Scientist: A tyrosine on the target touches both of the binder's contact helices at once. The target is a TOG domain-containing protein from Ascaridoidea, possibly just one domain of it, and the binder is an 84-residue minibinder.

Target: SCTRQCWKQHEKIVHEFQYISVIFERFKEKKPTLRDPLIECIDAVAATVNLDTLLDDFTASMDKPNPNIKLQACNFVYRVMKNYSQNCAPKKVIKGVAPLLIKFTSDSDAEVRDAACSALGSMMRLTGEKVMNTFIGNLQEDKVKMKKV

Starting binder: MREFIENSLSRALEVALNKVRRMHAAGASPAELRDGFRRARRAEKALYDILHEQLESPADRRYLKRVFERLMREAAREEREMLA

Backbone model:
Amino acid sequence: SCTRQCWKQHEKIVHEFQYISVIFERFKEKKPTLRDPLIECIDAVAATVNLDTLLDDFTASMDKPNPNIKLQACNFVYRVMKNYSQNCAPKKVIKGVAPLLIKFTSDSDAEVRDAACSALGSMMRLTGEKVMNTFIGNLQEDKVKMKKV
Amino acid sequence: MREFIENSLSRALEVALNKVRRMHAAGASPAELRDGFRRARRAEKALYDILHEQLESPADRRYLKRVFERLMREAAREEREMLA
Repeated sequence: SCTRQCWKQHEKIVHEFQYISVIFERFKEKKPTLRDPLIECIDAVAATVNLDTLLDDFTASMDKPNPNIKLQACNFVYRVMKNYSQNCAPKKVIKGVAPLLIKFTSDSDAEVRDAACSALGSMMRLTGEKVMNTFIGNLQEDKVKMKKV
Repeated sequence: MREFIENSLSRALEVALNKVRRMHAAGASPAELRDGFRRARRAEKALYDILHEQLESPADRRYLKRVFERLMREAAREEREMLA
């Protein structure tokens, strides 16, 4: 399907319409009846594109002060990463988002901190402890290991 | 523009419906399948609303609505057939 077709036209349009940033901006909404469809929407849209090519759009969308946006971005990373095997790890996306996730482990919002740890753990499952530790230095092993599952 | 509208809505809906199809293959209950279709329709509606706000041309908005309504009818048909 998408992987067998020329992606450049579709991906260009997804970037032009700023789907990623527009959807994440909508996560300011706290009501589940508004939020839950957006979660399904971003998962569906993301599956239609190669996130490597839209990494800049995604990282810009993550780096917002609103805690609900940060929380949903972390949760999105978690969901995306748990569907990969180590042989297919999206290394460019992992490398690009890791610094932001590390920053979010010290966020003022407790839910954001927990979600960032979980997302880092999901990426560690794909890259292994050695590679992830080079991205995050001497991160407290307990936090990341507890969220790997 | 029209090709973009069609592709965006249809590709996103197909991804969402594939989740329901996998649930069905795994033996999900009729109640779980109805919930899956409801979630897929709500996700597609969310995408529709975003595109509707972004499109400025009334003709493009009318086309968007026609495509959305057609896709919702197709999803409803699949739901009826799956649950029959």

How do they fit together?

Colleague: That tyrosine is Tyr19, on a helical face of the target. The binder's first helix runs past the target's Phe17, Tyr19, Ala44 and Thr48, while its second covers Val22, Ile23 and Cys41. The target's Arg26 and Glu40 provide salt bridges. Every structure and every effect on binding here comes from computer prediction, with nothing measured.

Scientist: Each mutant is compared with the parent sequence, the best design so far. The binder's Arg42, in the second helix, rests against the target's Pro37. What happens to binding with R42G?

Colleague: Predicted binding increases, so Gly42 joins the parent sequence. Glycine only grazes Pro37 and usually destabilizes helices, so the contacts don't explain the gain.

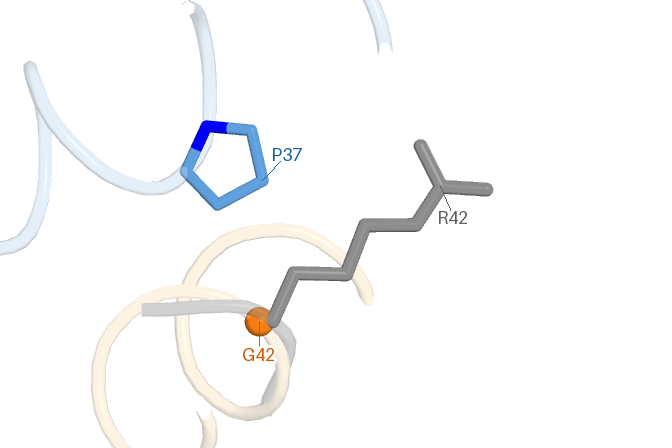
R42G beside the target's Pro37, with the old side chain gray, the new one orange and target residues blue. These views use one predicted model apiece and draw its polar contacts as dashes; some don't hold up in repeat predictions, and the text doesn't count them.

Scientist: Further along that helix, Gln54 hydrogen-bonds to the backbone of the target's Phe17. How does Q54F affect affinity?

Colleague: Predicted affinity falls sharply, and the mutant has no reliable placement on the target. Phenylalanine cannot make that hydrogen bond, and its ring may be hard to accommodate.

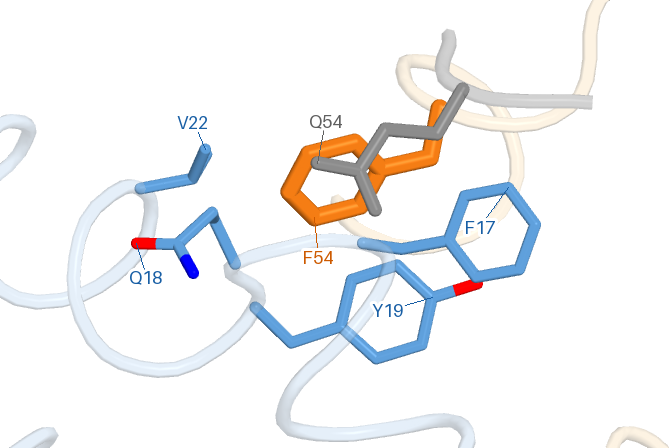
Q54F with the target's Phe17, Gln18, Tyr19 and Val22.

Scientist: The binder's Arg39, also in the second helix, lies against the target's Glu40 and forms a salt bridge with it. Is R39Y favourable?

Colleague: No, it is predicted to be very unfavourable, with no dependable complex. Tyrosine removes a positive charge beside an acidic residue, which probably accounts for the loss.

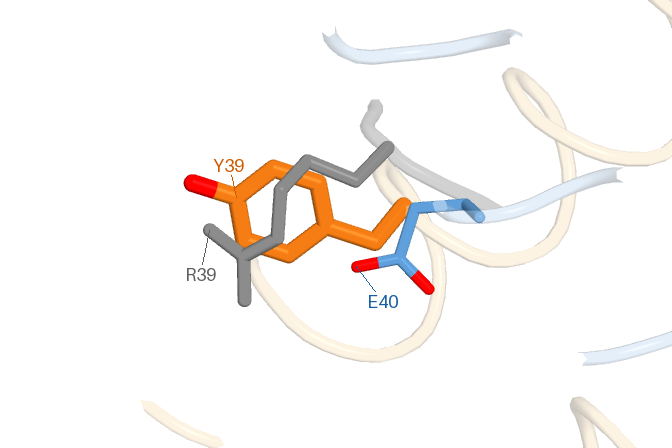
R39Y with the target's Glu40.

Scientist: Take E3Y with L51Y. In the first helix, Glu3 has no lasting target contact; in the second, Leu51 leans on the target's Tyr19. Which binds more tightly, mutant or parent?

Colleague: The parent, by prediction. Tyr3 reaches the target's Cys6, and both Tyr51 and Gln54 touch Tyr19. But the binder's Phe4 loses Phe17, Arg11 loses His10, and Ser8 loses its hydrogen bond to Tyr19. The new rings may unsettle the first helix, though neither can be blamed individually.

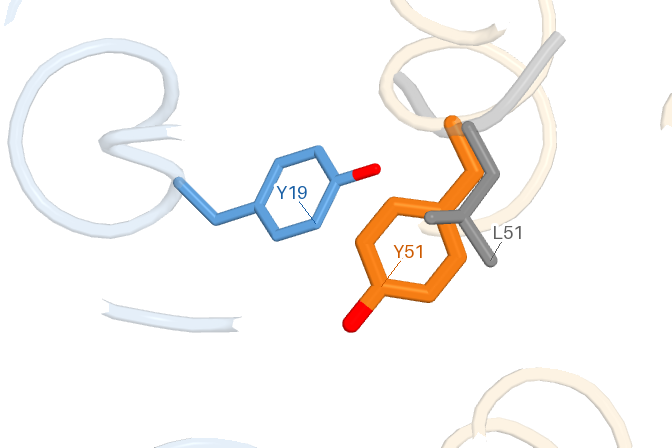
L51Y with the target's Tyr19.

Scientist: Ser8, in the first helix, touches and hydrogen-bonds to the target's Tyr19. Ile50, in the second, sits against Val22, Ile23 and Arg26. What are S8L and I50W together likely to do?

Colleague: They are expected to diminish binding greatly, leaving no convincing arrangement. Both add bulk, and leucine gives up the hydrogen bond, so either could be responsible.

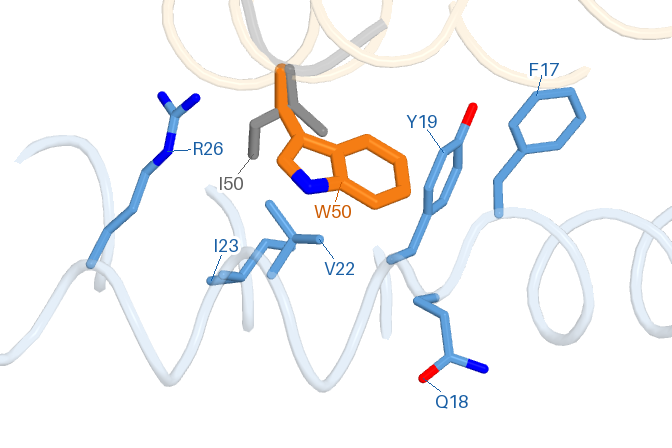
I50W, overlaid on the parent's pose, with the target's Phe17, Tyr19, Val22, Ile23 and Arg26.

Scientist: What happens with S8A alone, removing the hydroxyl that bonds to the target's Tyr19?

Colleague: Predicted binding decreases. Alanine still touches Tyr19, but the hydrogen bond is gone, and the binder's Phe4 slips off Phe17. Since alanine adds no bulk, the hydroxyl itself appears useful.

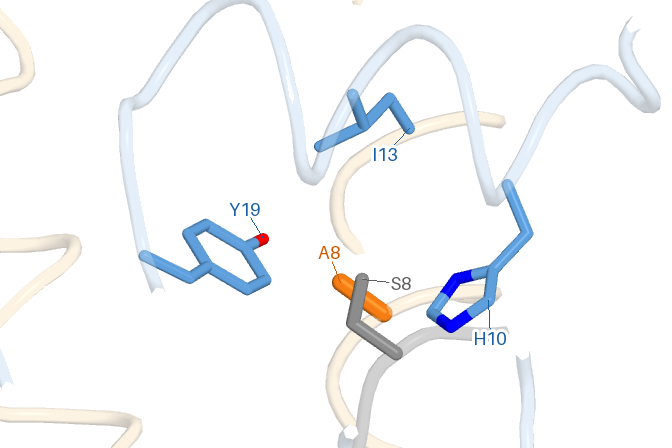
S8A with the target's His10, Ile13 and Tyr19.

Scientist: Asp49, in the second helix, only brushes the target's Arg26, and Leu55, in the following loop, has no regular contact. How does affinity respond to D49P with L55F?

Colleague: Predicted affinity falls steeply. Pro49 still brushes Arg26 and Phe55 finds no steady partner, so contacts offer no explanation. Proline lacks the backbone hydrogen a helix needs and may distort this one, but its effect isn't separated from that of L55F.

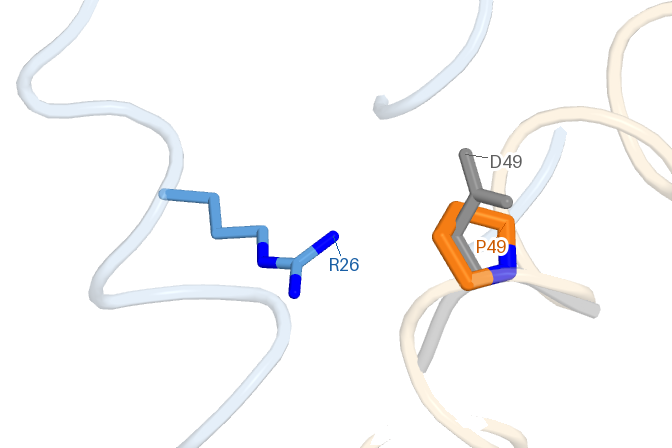
D49P with the target's Arg26.

Scientist: Is I50R favourable, given that the isoleucine nestles against the target's Val22, Ile23 and Arg26?

Colleague: No, the prediction is strongly unfavourable. Arg50 reaches the same residues, but brings its positive charge close to Arg26, and the binder shifts position. Repulsion probably compounds the cost of placing a charge on a largely nonpolar patch.

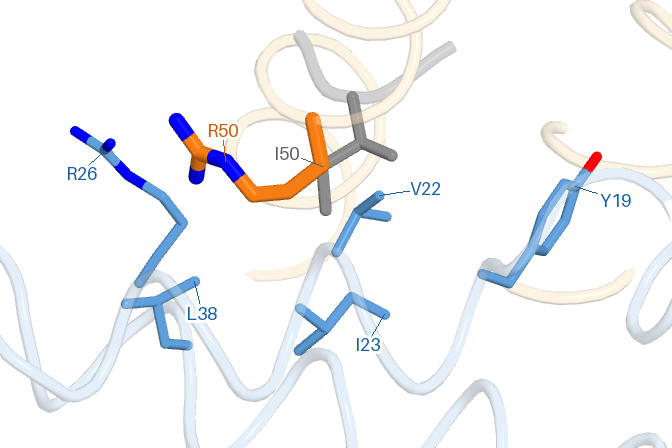
I50R with the target's Tyr19, Val22, Ile23, Arg26 and Leu38.

Scientist: The binder's Lys19, in the first helix, forms a salt bridge with the target's Glu40. Which binds more tightly, K19E or the parent?

Colleague: The parent is predicted to, by a wide margin, and the mutant's position is uncertain. Reversing the charge presumably turns attraction to Glu40 into repulsion.

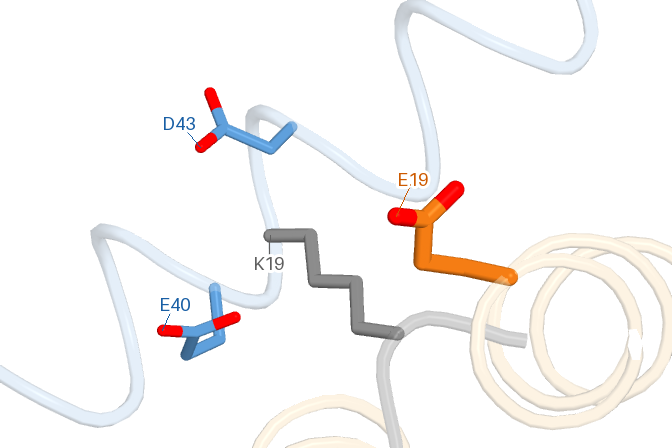
K19E with the target's Glu40 and Asp43.

Scientist: A turn earlier, Val15 rests on the target's Ala44 and Ala47. What is V15I likely to do?

Colleague: It is expected to weaken binding severely, with no trustworthy fit. Isoleucine adds only one carbon, but small alanines let helices approach closely, so there may be little spare room.

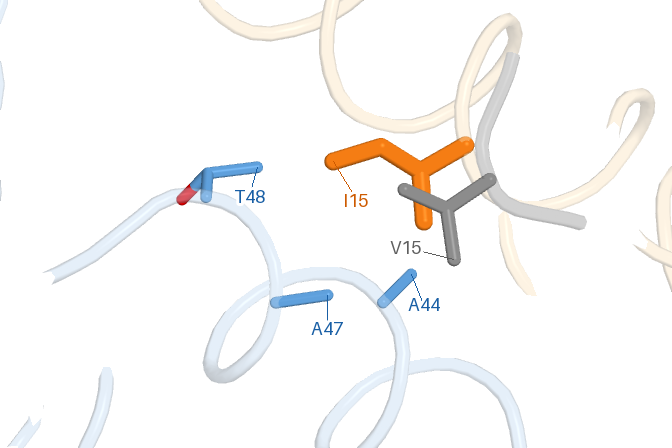
V15I with the target's Ala44, Ala47 and Thr48.

Scientist: Arg11, on the same helix, lies along the target's His10 and Thr48. What happens with R11T?

Colleague: Predicted binding decreases greatly. Threonine keeps Thr48 but loses His10. It is probably too short to span them, and it is also less suited to a helix.

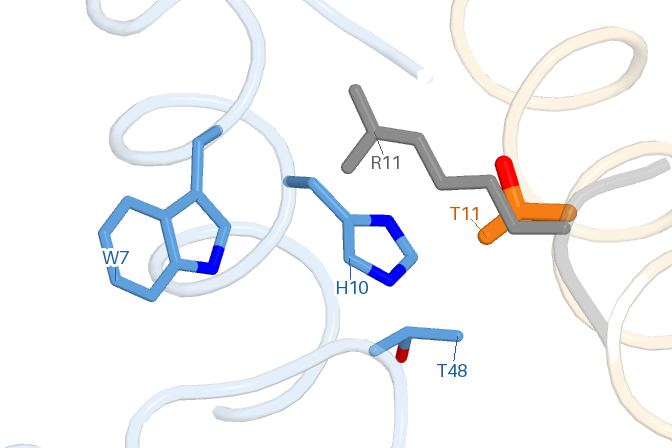
R11T with the target's Trp7, His10 and Thr48.

Scientist: Back to Ile50 and its target neighbours Val22, Ile23 and Arg26. How does I50D affect affinity?

Colleague: Predicted affinity drops sharply, and no credible complex emerges. Although aspartate could attract Arg26, taking a carboxylate out of water to sit against valine and isoleucine probably costs more.

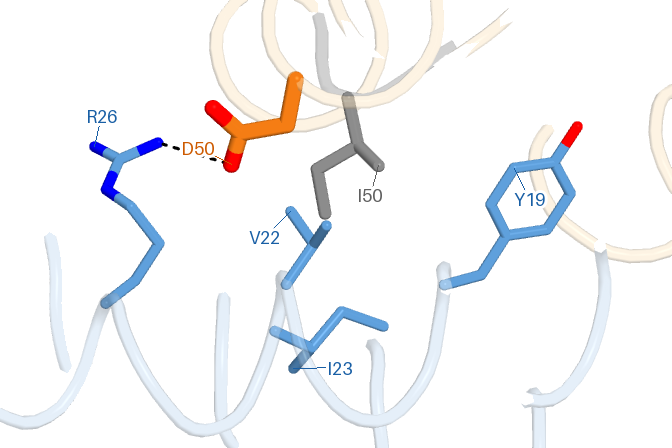
I50D with the target's Tyr19, Val22, Ile23 and Arg26.

Scientist: Is I50Y, an uncharged ring in place of the isoleucine on that patch, favourable?

Colleague: No, it is predicted to be highly unfavourable, and the binder's placement is unresolved. Shape seems to matter too: a broad, rigid ring may not fit where isoleucine does.

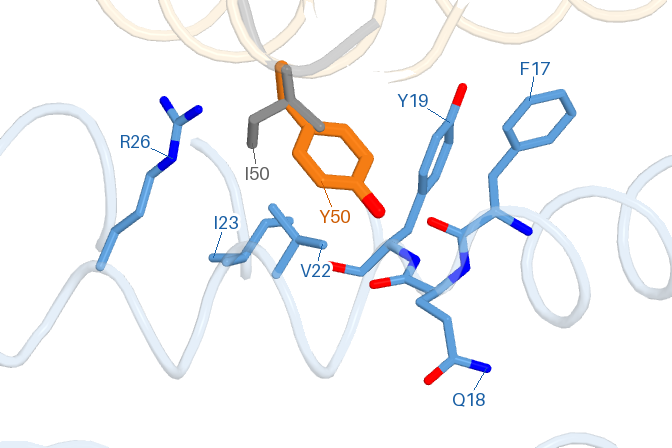
I50Y, overlaid on the parent's pose, with the target's Phe17, Tyr19, Val22, Ile23 and Arg26.

Scientist: V15M replaces the valine over the target's Ala44 and Ala47. Does mutant or parent bind more tightly?

Colleague: The parent is predicted to, though the gap is smaller than for V15I. Methionine keeps Ala47 and trades Ala44 for Thr48. Its flexible chain may escape a tight space more easily than isoleucine can, while fitting less well than valine.

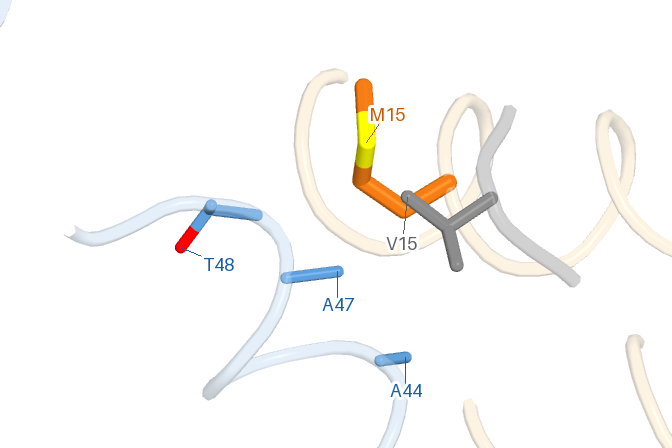
V15M with the target's Ala44, Ala47 and Thr48.

Scientist: What is I50E likely to do where isoleucine meets the target's Val22, Ile23 and Arg26?

Colleague: Modelled binding diminishes drastically, without a well-defined complex. Glutamate's extra reach over aspartate brings no rescue. Together, the mutants here suggest a need for a compact hydrocarbon side chain.

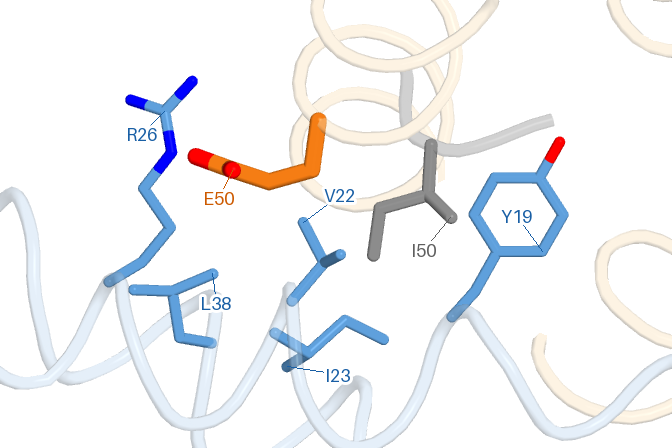
I50E with the target's Tyr19, Val22, Ile23, Arg26 and Leu38.

Scientist: Ala16, in the first helix, has no consistent contact with the target. What happens with A16L?

Colleague: Predicted binding increases, and Leu16 joins Gly42 in the parent sequence. Leucine reaches the target's Glu40 and Ala44, probably filling space that alanine leaves empty. The gain comes despite Arg39 no longer lying against Glu40 and Gln54 losing its hydrogen bond to Phe17.

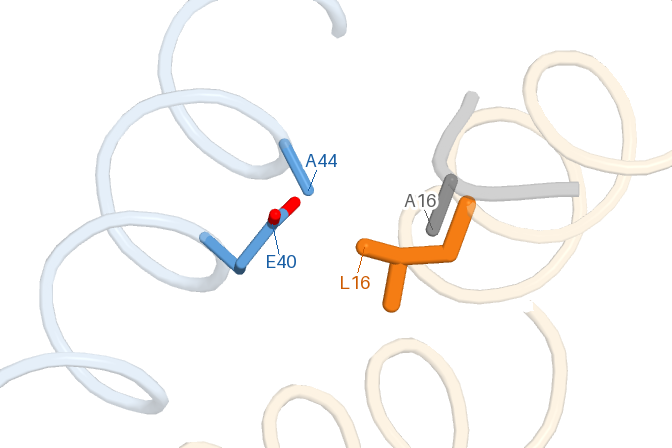
A16L with the target's Glu40 and Ala44.

Scientist: With that leucine touching the target's Glu40 and Ala44, how does L16K affect affinity?

Colleague: Predicted affinity falls a long way. Lysine keeps both contacts, adds a salt bridge to Glu40 and hydrogen-bonds to its backbone, while Arg39 and Gln54 recover their lost contacts. However, the binder's Lys19 loses its own bridge to Glu40, and Leu47 loses the target's Val45. The new lysine may compete for an acid that already has partners, in a spot better suited to a nonpolar residue.

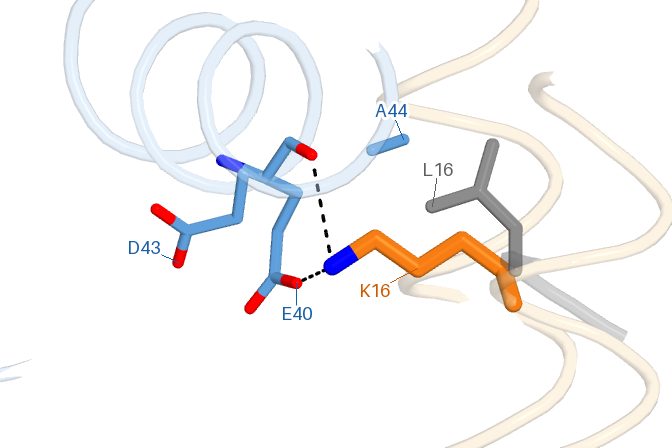
L16K with the target's Glu40, Asp43 and Ala44.

Scientist: The binder's Ala43, in the second helix, tucks against the target's Glu40 and Cys41. Is A43N favourable?

Colleague: No, the computed effect is very unfavourable, and the mutant has no secure placement. A larger, polar side chain probably crowds the meeting point of the helices.

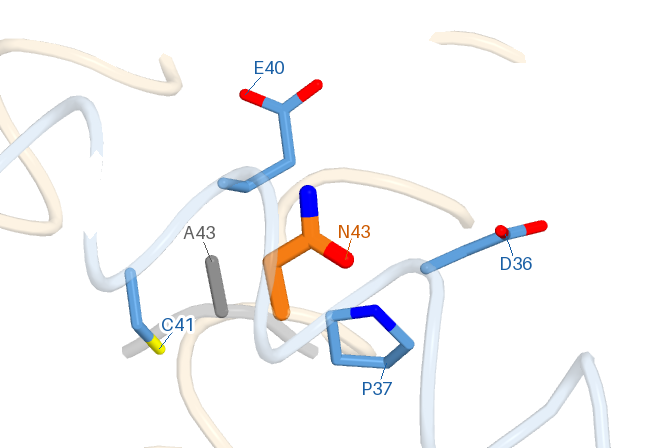
A43N with the target's Asp36, Pro37, Glu40 and Cys41.

Scientist: Consider E56P with A75V. Glu56 is in the loop after the second helix and Ala75 is in the third helix, neither in steady contact with the target. Which binds more tightly, mutant or parent?

Colleague: The mutant is predicted to, so both changes are kept. Neither new residue engages the target, yet Ile50 gains contact with Arg26 and Gln54 regains its hydrogen bond to Phe17. A stiffer loop or better internal packing might steady the second helix, but neither change can be credited alone.

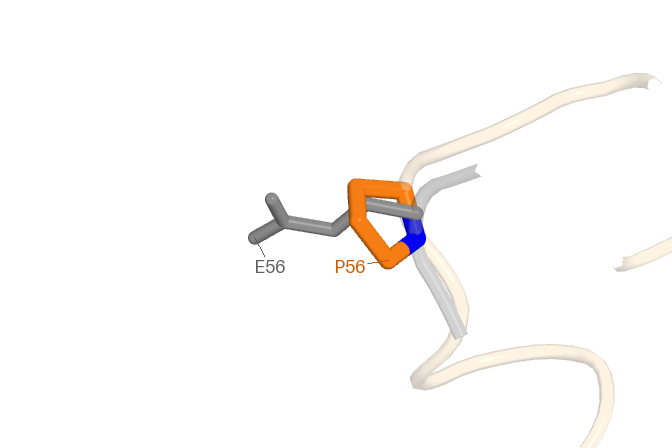
E56P, with no target residue near enough to be drawn.

Scientist: Which design comes out best overall?

Colleague: That one, carrying A16L, R42G, E56P and A75V. Its interface is confidently modelled, and its predicted binding is far better than the starting design's.

Final binder: MREFIENSLSRALEVLLNKVRRMHAAGASPAELRDGFRRARGAEKALYDILHEQLPSPADRRYLKRVFERLMREVAREEREMLA

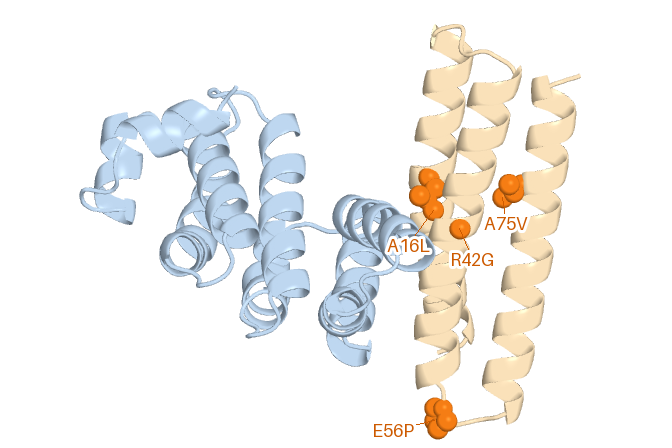
The final complex, with the target pale blue, the binder pale orange and side chains that differ from the start as orange spheres.

Scientist: What does this target want from a binder?

Colleague: The predictions favour a closely fitted nonpolar centre. That means isoleucine at binder position 50 against the target's Val22 and Ile23, valine at 15 over Ala44 and Ala47, leucine at 16 beside Ala44, and a small alanine at 43 against Glu40 and Cys41. The binder's Leu47 and Leu51 also rest on Tyr19, though neither is changed on its own.

Around that centre, they favour a small hydroxyl at binder position 8 for the target's Tyr19, glutamine at 54 for the Phe17 backbone, and a long arginine at 11 spanning His10 and Thr48. Positive charges at binder positions 19 and 39 suit Glu40. The binder's Glu53 pairs with Arg26, but its contribution is untested.

They disfavour extra bulk at binder positions 15 and 43, charges or large rings at 50, lysine at 16, and loss of the charged partners of Glu40. Proline within the second helix is also suspect. A new contact seems worthwhile only where it fits without costing more than it adds.